# Substitutions at the interface between a nanobody and a DUF35 protein

The target was a DUF35 domain-containing protein from Pseudomonadota, possibly represented here by a single domain. Its binding site combined largely hydrophobic strand residues with loops bearing cysteines, polar residues and an arginine. Every structure and binding outcome described here was computed rather than measured.

Target sequence: MSTEQPETLPVPPTRLRTPFFMEYPLGLFNGRFSREMRDNGRLMGMVCRHCGFSMLPPQAVCSVCHGENFEDPQWVEMGPEATVAGFMSFNMPFIDTNDLSVQSSAYPVGVLMVDSPGRNAGFLWHYIGETDLSKVHNGMRVRAVFRPEAERKGLMTDILYWEPVRDPATTQGD

Starting nanobody: EVQLVESGGGVVQPGGSLRLSCVASRINFALSIFAWYRQTPGNQRDWLATIMYDGEAHYADSVKGRFTVSRDNAKNTVYLQMNSLRPEDTALYYCRDILFDYWGQGTLVTVSS

Residues were numbered sequentially along each chain, not by an antibody scheme. In the starting model, the binder's CDR1 lay against target Phe53, Ala85 and Met113, and CDR3 against target Val111, Phe123 and Trp125. CDR2 reached from target Val64 to Arg119, while framework Trp47 covered target Cys65 and His66. Each mutant was derived from, and compared with, the best nanobody so far, termed the parent.

## N28K/L31F

The CDR1 mutant N28K/L31F left predicted affinity essentially unchanged and was not retained. Asn28 had only grazed target Ala85 and Asn138, and lysine found no lasting partner. Phe31 kept the leucine's contact with target Ala85 but not with Met113, suggesting some tolerance in this part of the interface.

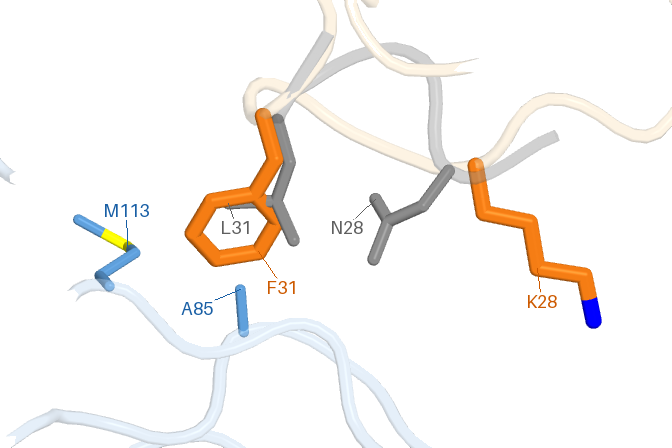
N28K/L31F near target Ala85 and Met113, with old side chains gray, new ones orange and target residues blue. Dashes in these pictures mark polar contacts in a single prediction; the description keeps to bonds found in a majority of the models.

## L31V/D54I/L99D

L31V/D54I/L99D, which altered all three CDRs, was predicted to destabilize the complex severely and was discarded. In the parent, Leu31 contacted target Ala85 and Met113, Asp54 formed a salt bridge with target Arg119, and Leu99 lay against target Phe123. The mutant could not be placed reliably. Losing the ion pair or putting a carboxylate beside an aromatic ring may have contributed.

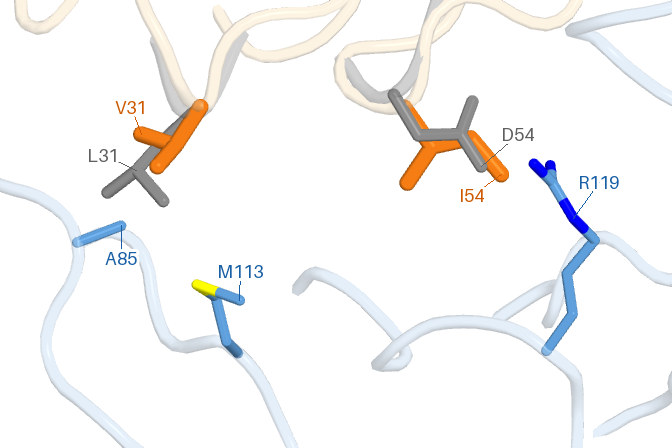
L31V and D54I superimposed on the parent's pose, with target Ala85, Met113 and Arg119.

## I33M/D54Y/L99M

Predicted affinity was far lower for I33M/D54Y/L99M, so the parent stood. Flexible methionines replaced Ile33 and Leu99, which had rested on target Phe53 and Phe123 respectively, and tyrosine removed a charge facing target Arg119. No dependable binding mode emerged, and the loss could not be assigned to one substitution.

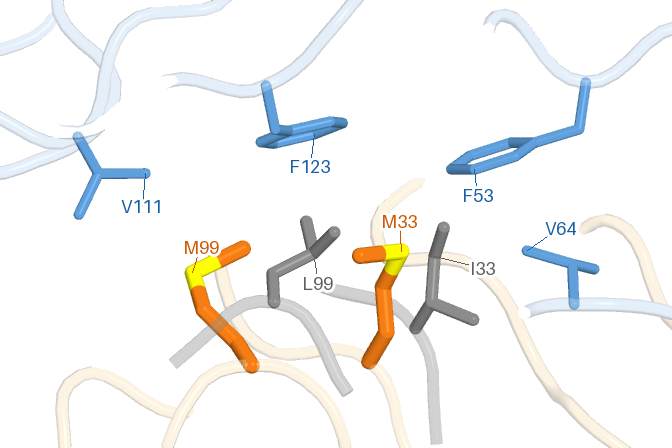
I33M and L99M with target Phe53, Val64, Val111 and Phe123.

## Y53S/L99V

Y53S/L99V was a better predicted binder and became the parent. In CDR2, Tyr53 had lain against target Asn120 and Phe123, whereas serine merely brushed Asn120. In CDR3, Val99 preserved the contact with target Phe123. Binder Met52 also moved from target Phe53 to Arg119. Smaller side chains may have let the loops settle more comfortably, although neither substitution was tested alone.

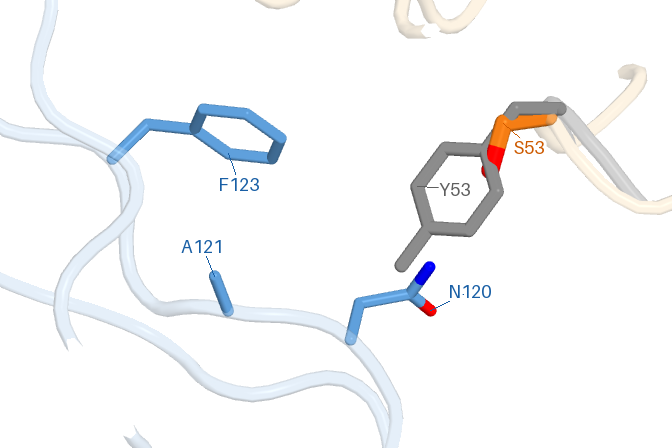
Y53S with target Asn120, Ala121 and Phe123.

## D54N

The CDR2 substitution D54N was expected to reduce affinity and was not kept. The salt bridge to target Arg119 dwindled to a marginal contact, and binder Met52 and Glu56 no longer packed against that arginine. Because asparagine nearly matches aspartate in size, the charge probably mattered in this pose.

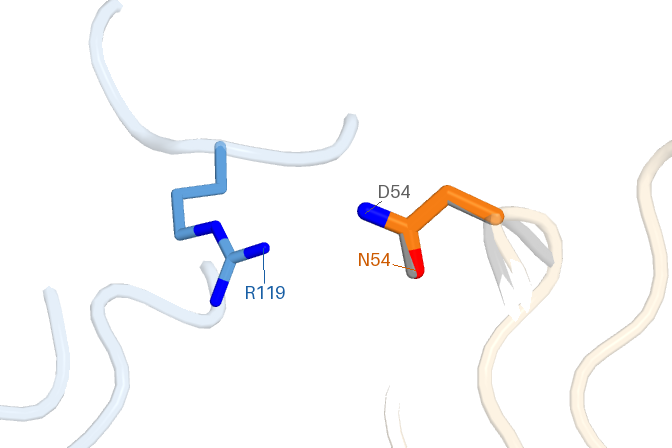
D54N beside target Arg119, with the parent superimposed on the mutant's pose.

## H58N

H58N, also in CDR2, gave a poorer predicted binder and was set aside. His58 had contacted target Val64 and Cys65, but asparagine reached only Cys65. The smaller amide presumably covered this loop less effectively than the imidazole ring.

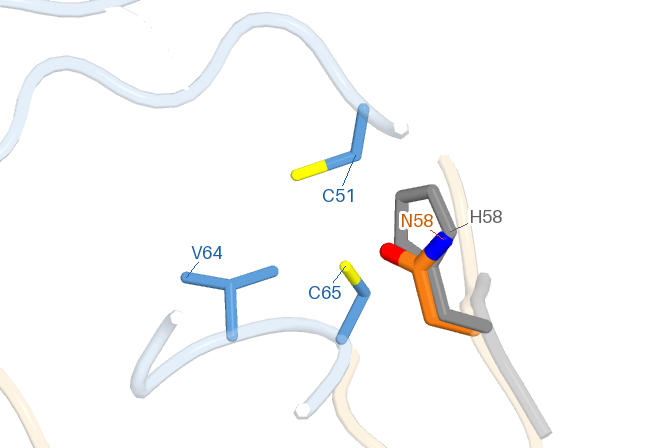
H58N with target Cys51, Val64 and Cys65.

## T50K

With T50K, predicted affinity fell sharply, and the parent was retained. Thr50 in CDR2 had both packed against target Val64 and hydrogen-bonded to its backbone. The mutant had no credible docked arrangement, plausibly because a long, charged side chain could not be accommodated against this mostly nonpolar patch.

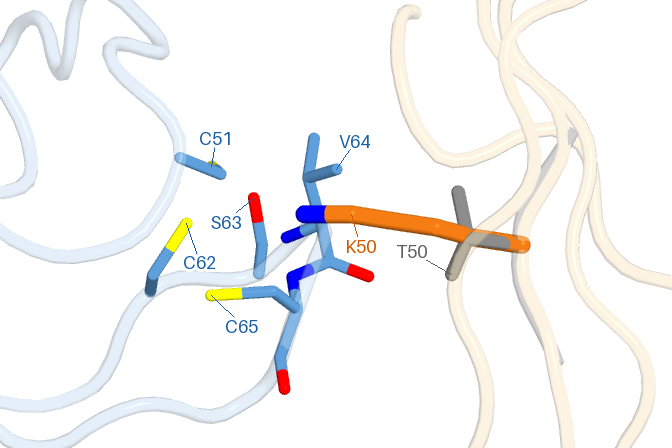
T50K superimposed on the parent's pose, with target Cys51 and Cys62 through Cys65.

## I98V

I98V in CDR3 was predicted to destabilize the complex and was dropped. Ile98 had rested against target Ser63, which valine, shorter by one carbon, scarcely reached. The position therefore appeared to need the reach of the longer side chain.

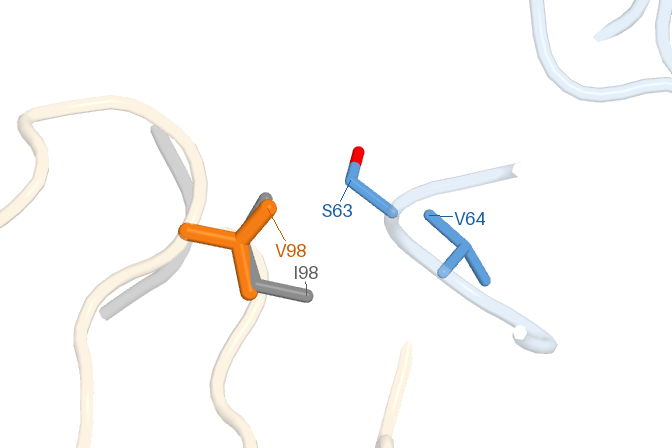
I98V with target Ser63 and Val64.

## D54Q/E56Q/V99W

D54Q/E56Q/V99W was a much poorer predicted binder and was not carried forward. The glutamines neutralized the CDR2 carboxylates that had paired with target Arg119, while a bulky indole replaced the valine against target Phe123. Either lost electrostatic attraction or crowding could have been responsible, but the modelled pose was too uncertain to distinguish them.

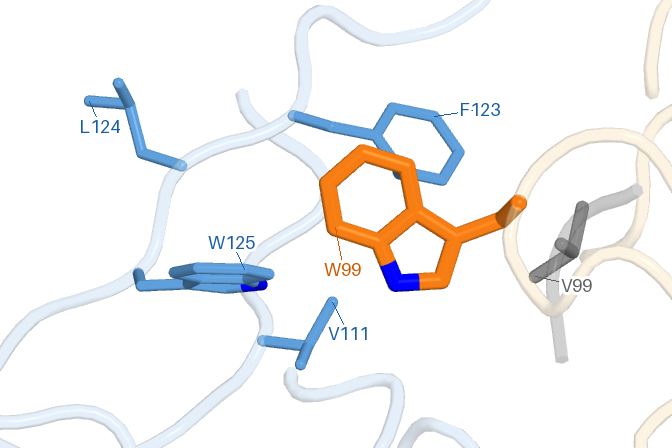
V99W with target Val111, Phe123, Leu124 and Trp125.

## S53T/I98L/F100Y

S53T/I98L/F100Y was predicted to bind about as well as the parent, which remained in place. Thr53 lost the serine's faint contact with target Asn120, and Leu98 leaned on target Val64 instead of Ser63. Tyr100 stayed against target Val111 and gained a hydrogen bond to the Ala85 backbone, but lost the phenylalanine's contact with Trp125. Binder Glu56 also lost its packing against target Arg119. These gains and losses may have cancelled.

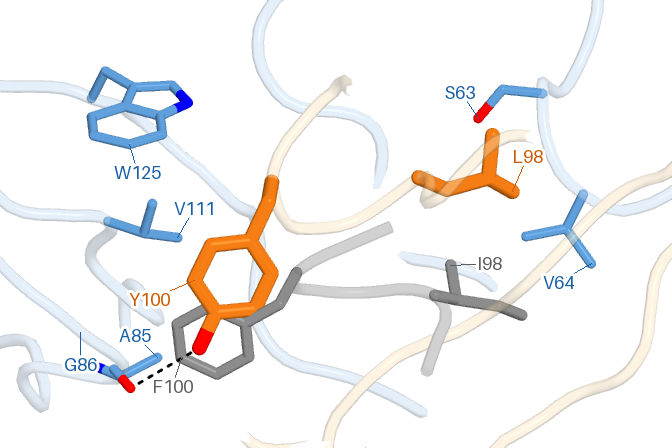
I98L and F100Y with target Ser63, Val64, Ala85, Val111 and Trp125.

## N28M/M52F

Predicted affinity was lower for N28M/M52F, and neither substitution was kept. Met28 settled against target Ala85 and Asn138, which asparagine had hardly reached. Phe52 contacted target Phe53 and Asn120, whereas methionine had contacted Val64 and Arg119.

The pose also shifted. Binder Tyr37 replaced Thr50 in hydrogen-bonding to the target Val64 backbone, binder Ile33 replaced Leu31 against target Met113, and binder Trp47 exchanged target His66 for Cys51. These exchanges did not clearly explain the decline.

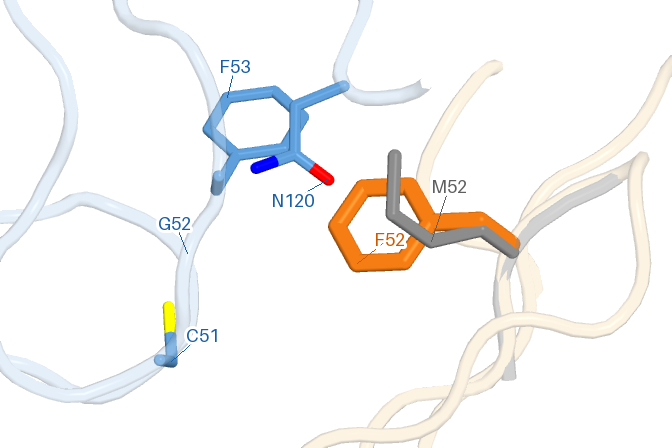
M52F with target Cys51, Gly52, Phe53 and Asn120, the parent being superimposed on the mutant's pose.

## T50L/D54N/H58N

The CDR2 mutant T50L/D54N/H58N was predicted to stabilize the complex and became the parent. In a shifted pose, Leu50 lay against target Cys51 and Phe53, and framework Tyr37 took over the threonine's hydrogen bond to the target Val64 backbone. Asn54 hydrogen-bonded to target Asn120 in place of the Arg119 salt bridge. Asn58 left target Val64 and Cys65 to contact Cys51 and hydrogen-bond to its backbone. Elsewhere, binder Leu31 moved from target Met113 to Thr83, binder Ile33 moved from target Phe53 to Met113, and binder Trp47 lost target His66.

D54N and H58N had each been unfavorable alone. Their effects thus seemed to depend on context, perhaps because leucine encouraged a pose in which both amides found new partners, although T50L was never tested separately.

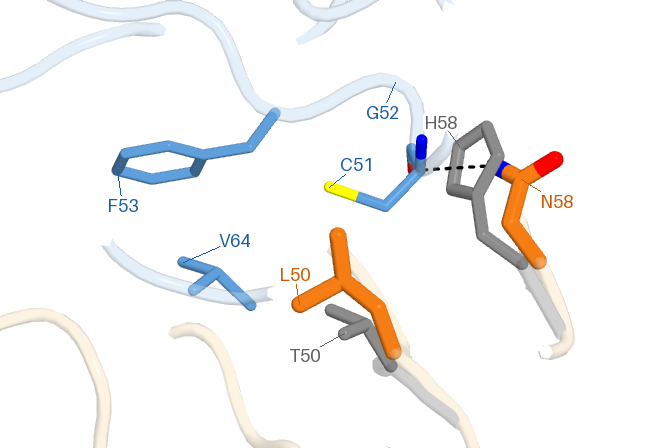
T50L and H58N with target Cys51, Gly52, Phe53 and Val64, the parent being superimposed on the mutant's pose.

## L31Y/L50F/N58D

L31Y/L50F/N58D was expected to reduce affinity and did not replace the parent. Tyr31 kept target Ala85 but exchanged Thr83 for Asn138 and Gly139, while Phe50 retained target Cys51 and Phe53. Asp58 formed a salt bridge with target Arg119, giving up the packing and backbone hydrogen bond at Cys51. Among other changes, binder Asn28 gained a hydrogen bond to the target Ala85 backbone, and binder Met52 and Val99 lost target Phe53 and Val111 respectively. The new polar contacts apparently did not compensate for what was lost.

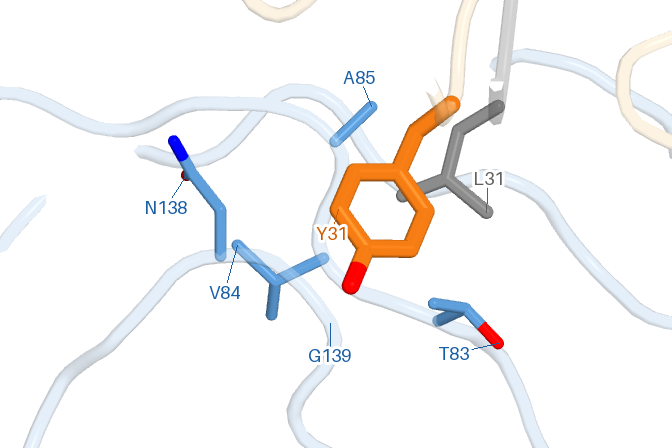
L31Y with target Thr83, Val84, Ala85, Asn138 and Gly139.

## I98W

I98W in CDR3 greatly lowered predicted affinity and was discarded. In this parent, Ile98 sat against target Phe53 and Val64. No trustworthy pose was obtained with tryptophan, suggesting that its ring system was too large for that space.

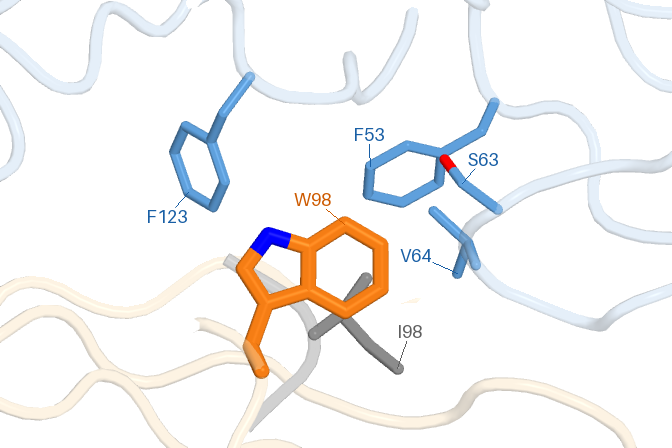
I98W with target Phe53, Ser63, Val64 and Phe123.

## L50F

L50F alone was expected to enhance affinity and was adopted. Phenylalanine kept the leucine's contacts with target Cys51 and Phe53 and extended onto Gly52, whose exposed backbone may suit a flat ring. Binder Ile33 regained target Phe53, and framework Tyr37 and Trp47 closed against target Val64. Packing was lost between binder Met52, Asn58 and Val99 and target Phe53, Cys51 and Val111, respectively. This result implicated L31Y, N58D or both in the earlier decline of L31Y/L50F/N58D.

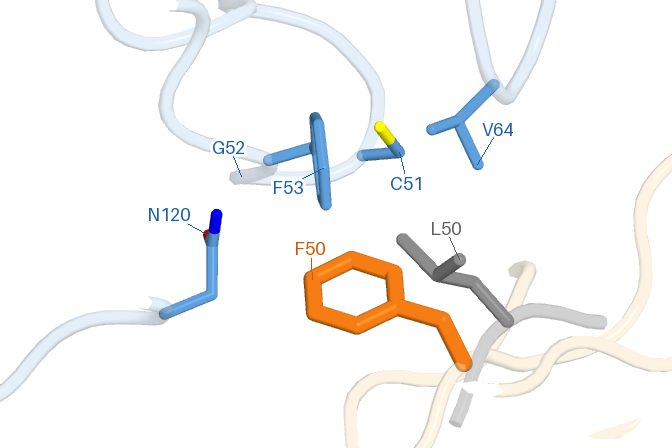
L50F with target Cys51, Gly52, Phe53, Val64 and Asn120.

## T50F/Y53S/D54N/H58N/L99V and the preferences of the site

The best design overall carried T50F/Y53S/D54N/H58N/L99V. Its predicted affinity was far higher than that of the starting nanobody, and its interface was modelled with confidence.

Final nanobody: EVQLVESGGGVVQPGGSLRLSCVASRINFALSIFAWYRQTPGNQRDWLAFIMSNGEANYADSVKGRFTVSRDNAKNTVYLQMNSLRPEDTALYYCRDIVFDYWGQGTLVTVSS

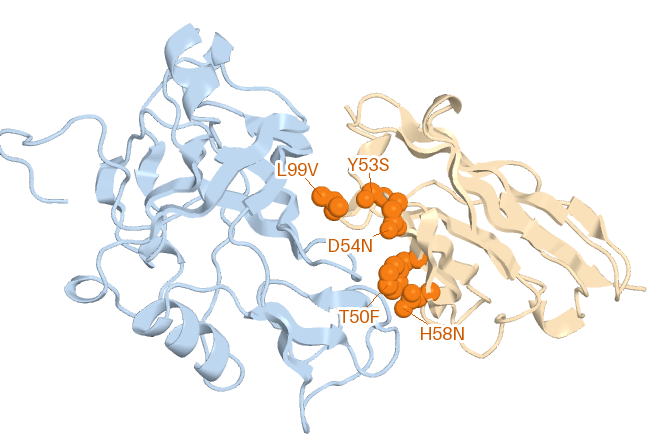
The final complex, with the target pale blue, the binder pale orange and side chains that differ from the start as orange spheres.

The predictions favored a hydrophobic binding face secured by hydrogen bonds to the target backbone. Binder position 50 did best with an aromatic ring over target Cys51, Gly52 and Phe53, supported by binder Ile33 and Trp47. Position 98 suited a medium-sized aliphatic residue, with isoleucine meeting target Phe53, Val64 and Phe123. Binder Leu31, Val99 and Phe100 covered the strand surface around target Ala85, Val111 and Met113, and binder Met52 lay along target Arg119 and Asn120. Binder Tyr37, Asn58 and Arg96 bonded to the backbone of target Val64, Cys51 and Ser63, respectively.

Small side chains at binder positions 53 and 99 were favored as a pair, whereas asparagines at 54 and 58 were favored only together with a hydrophobic residue at 50. The predictions argued against lysine at 50, valine or tryptophan at 98, and neutralizing Asp54 without providing a new partner. Aspartate, methionine and tryptophan at 99 also warranted caution, although each was seen only alongside other substitutions.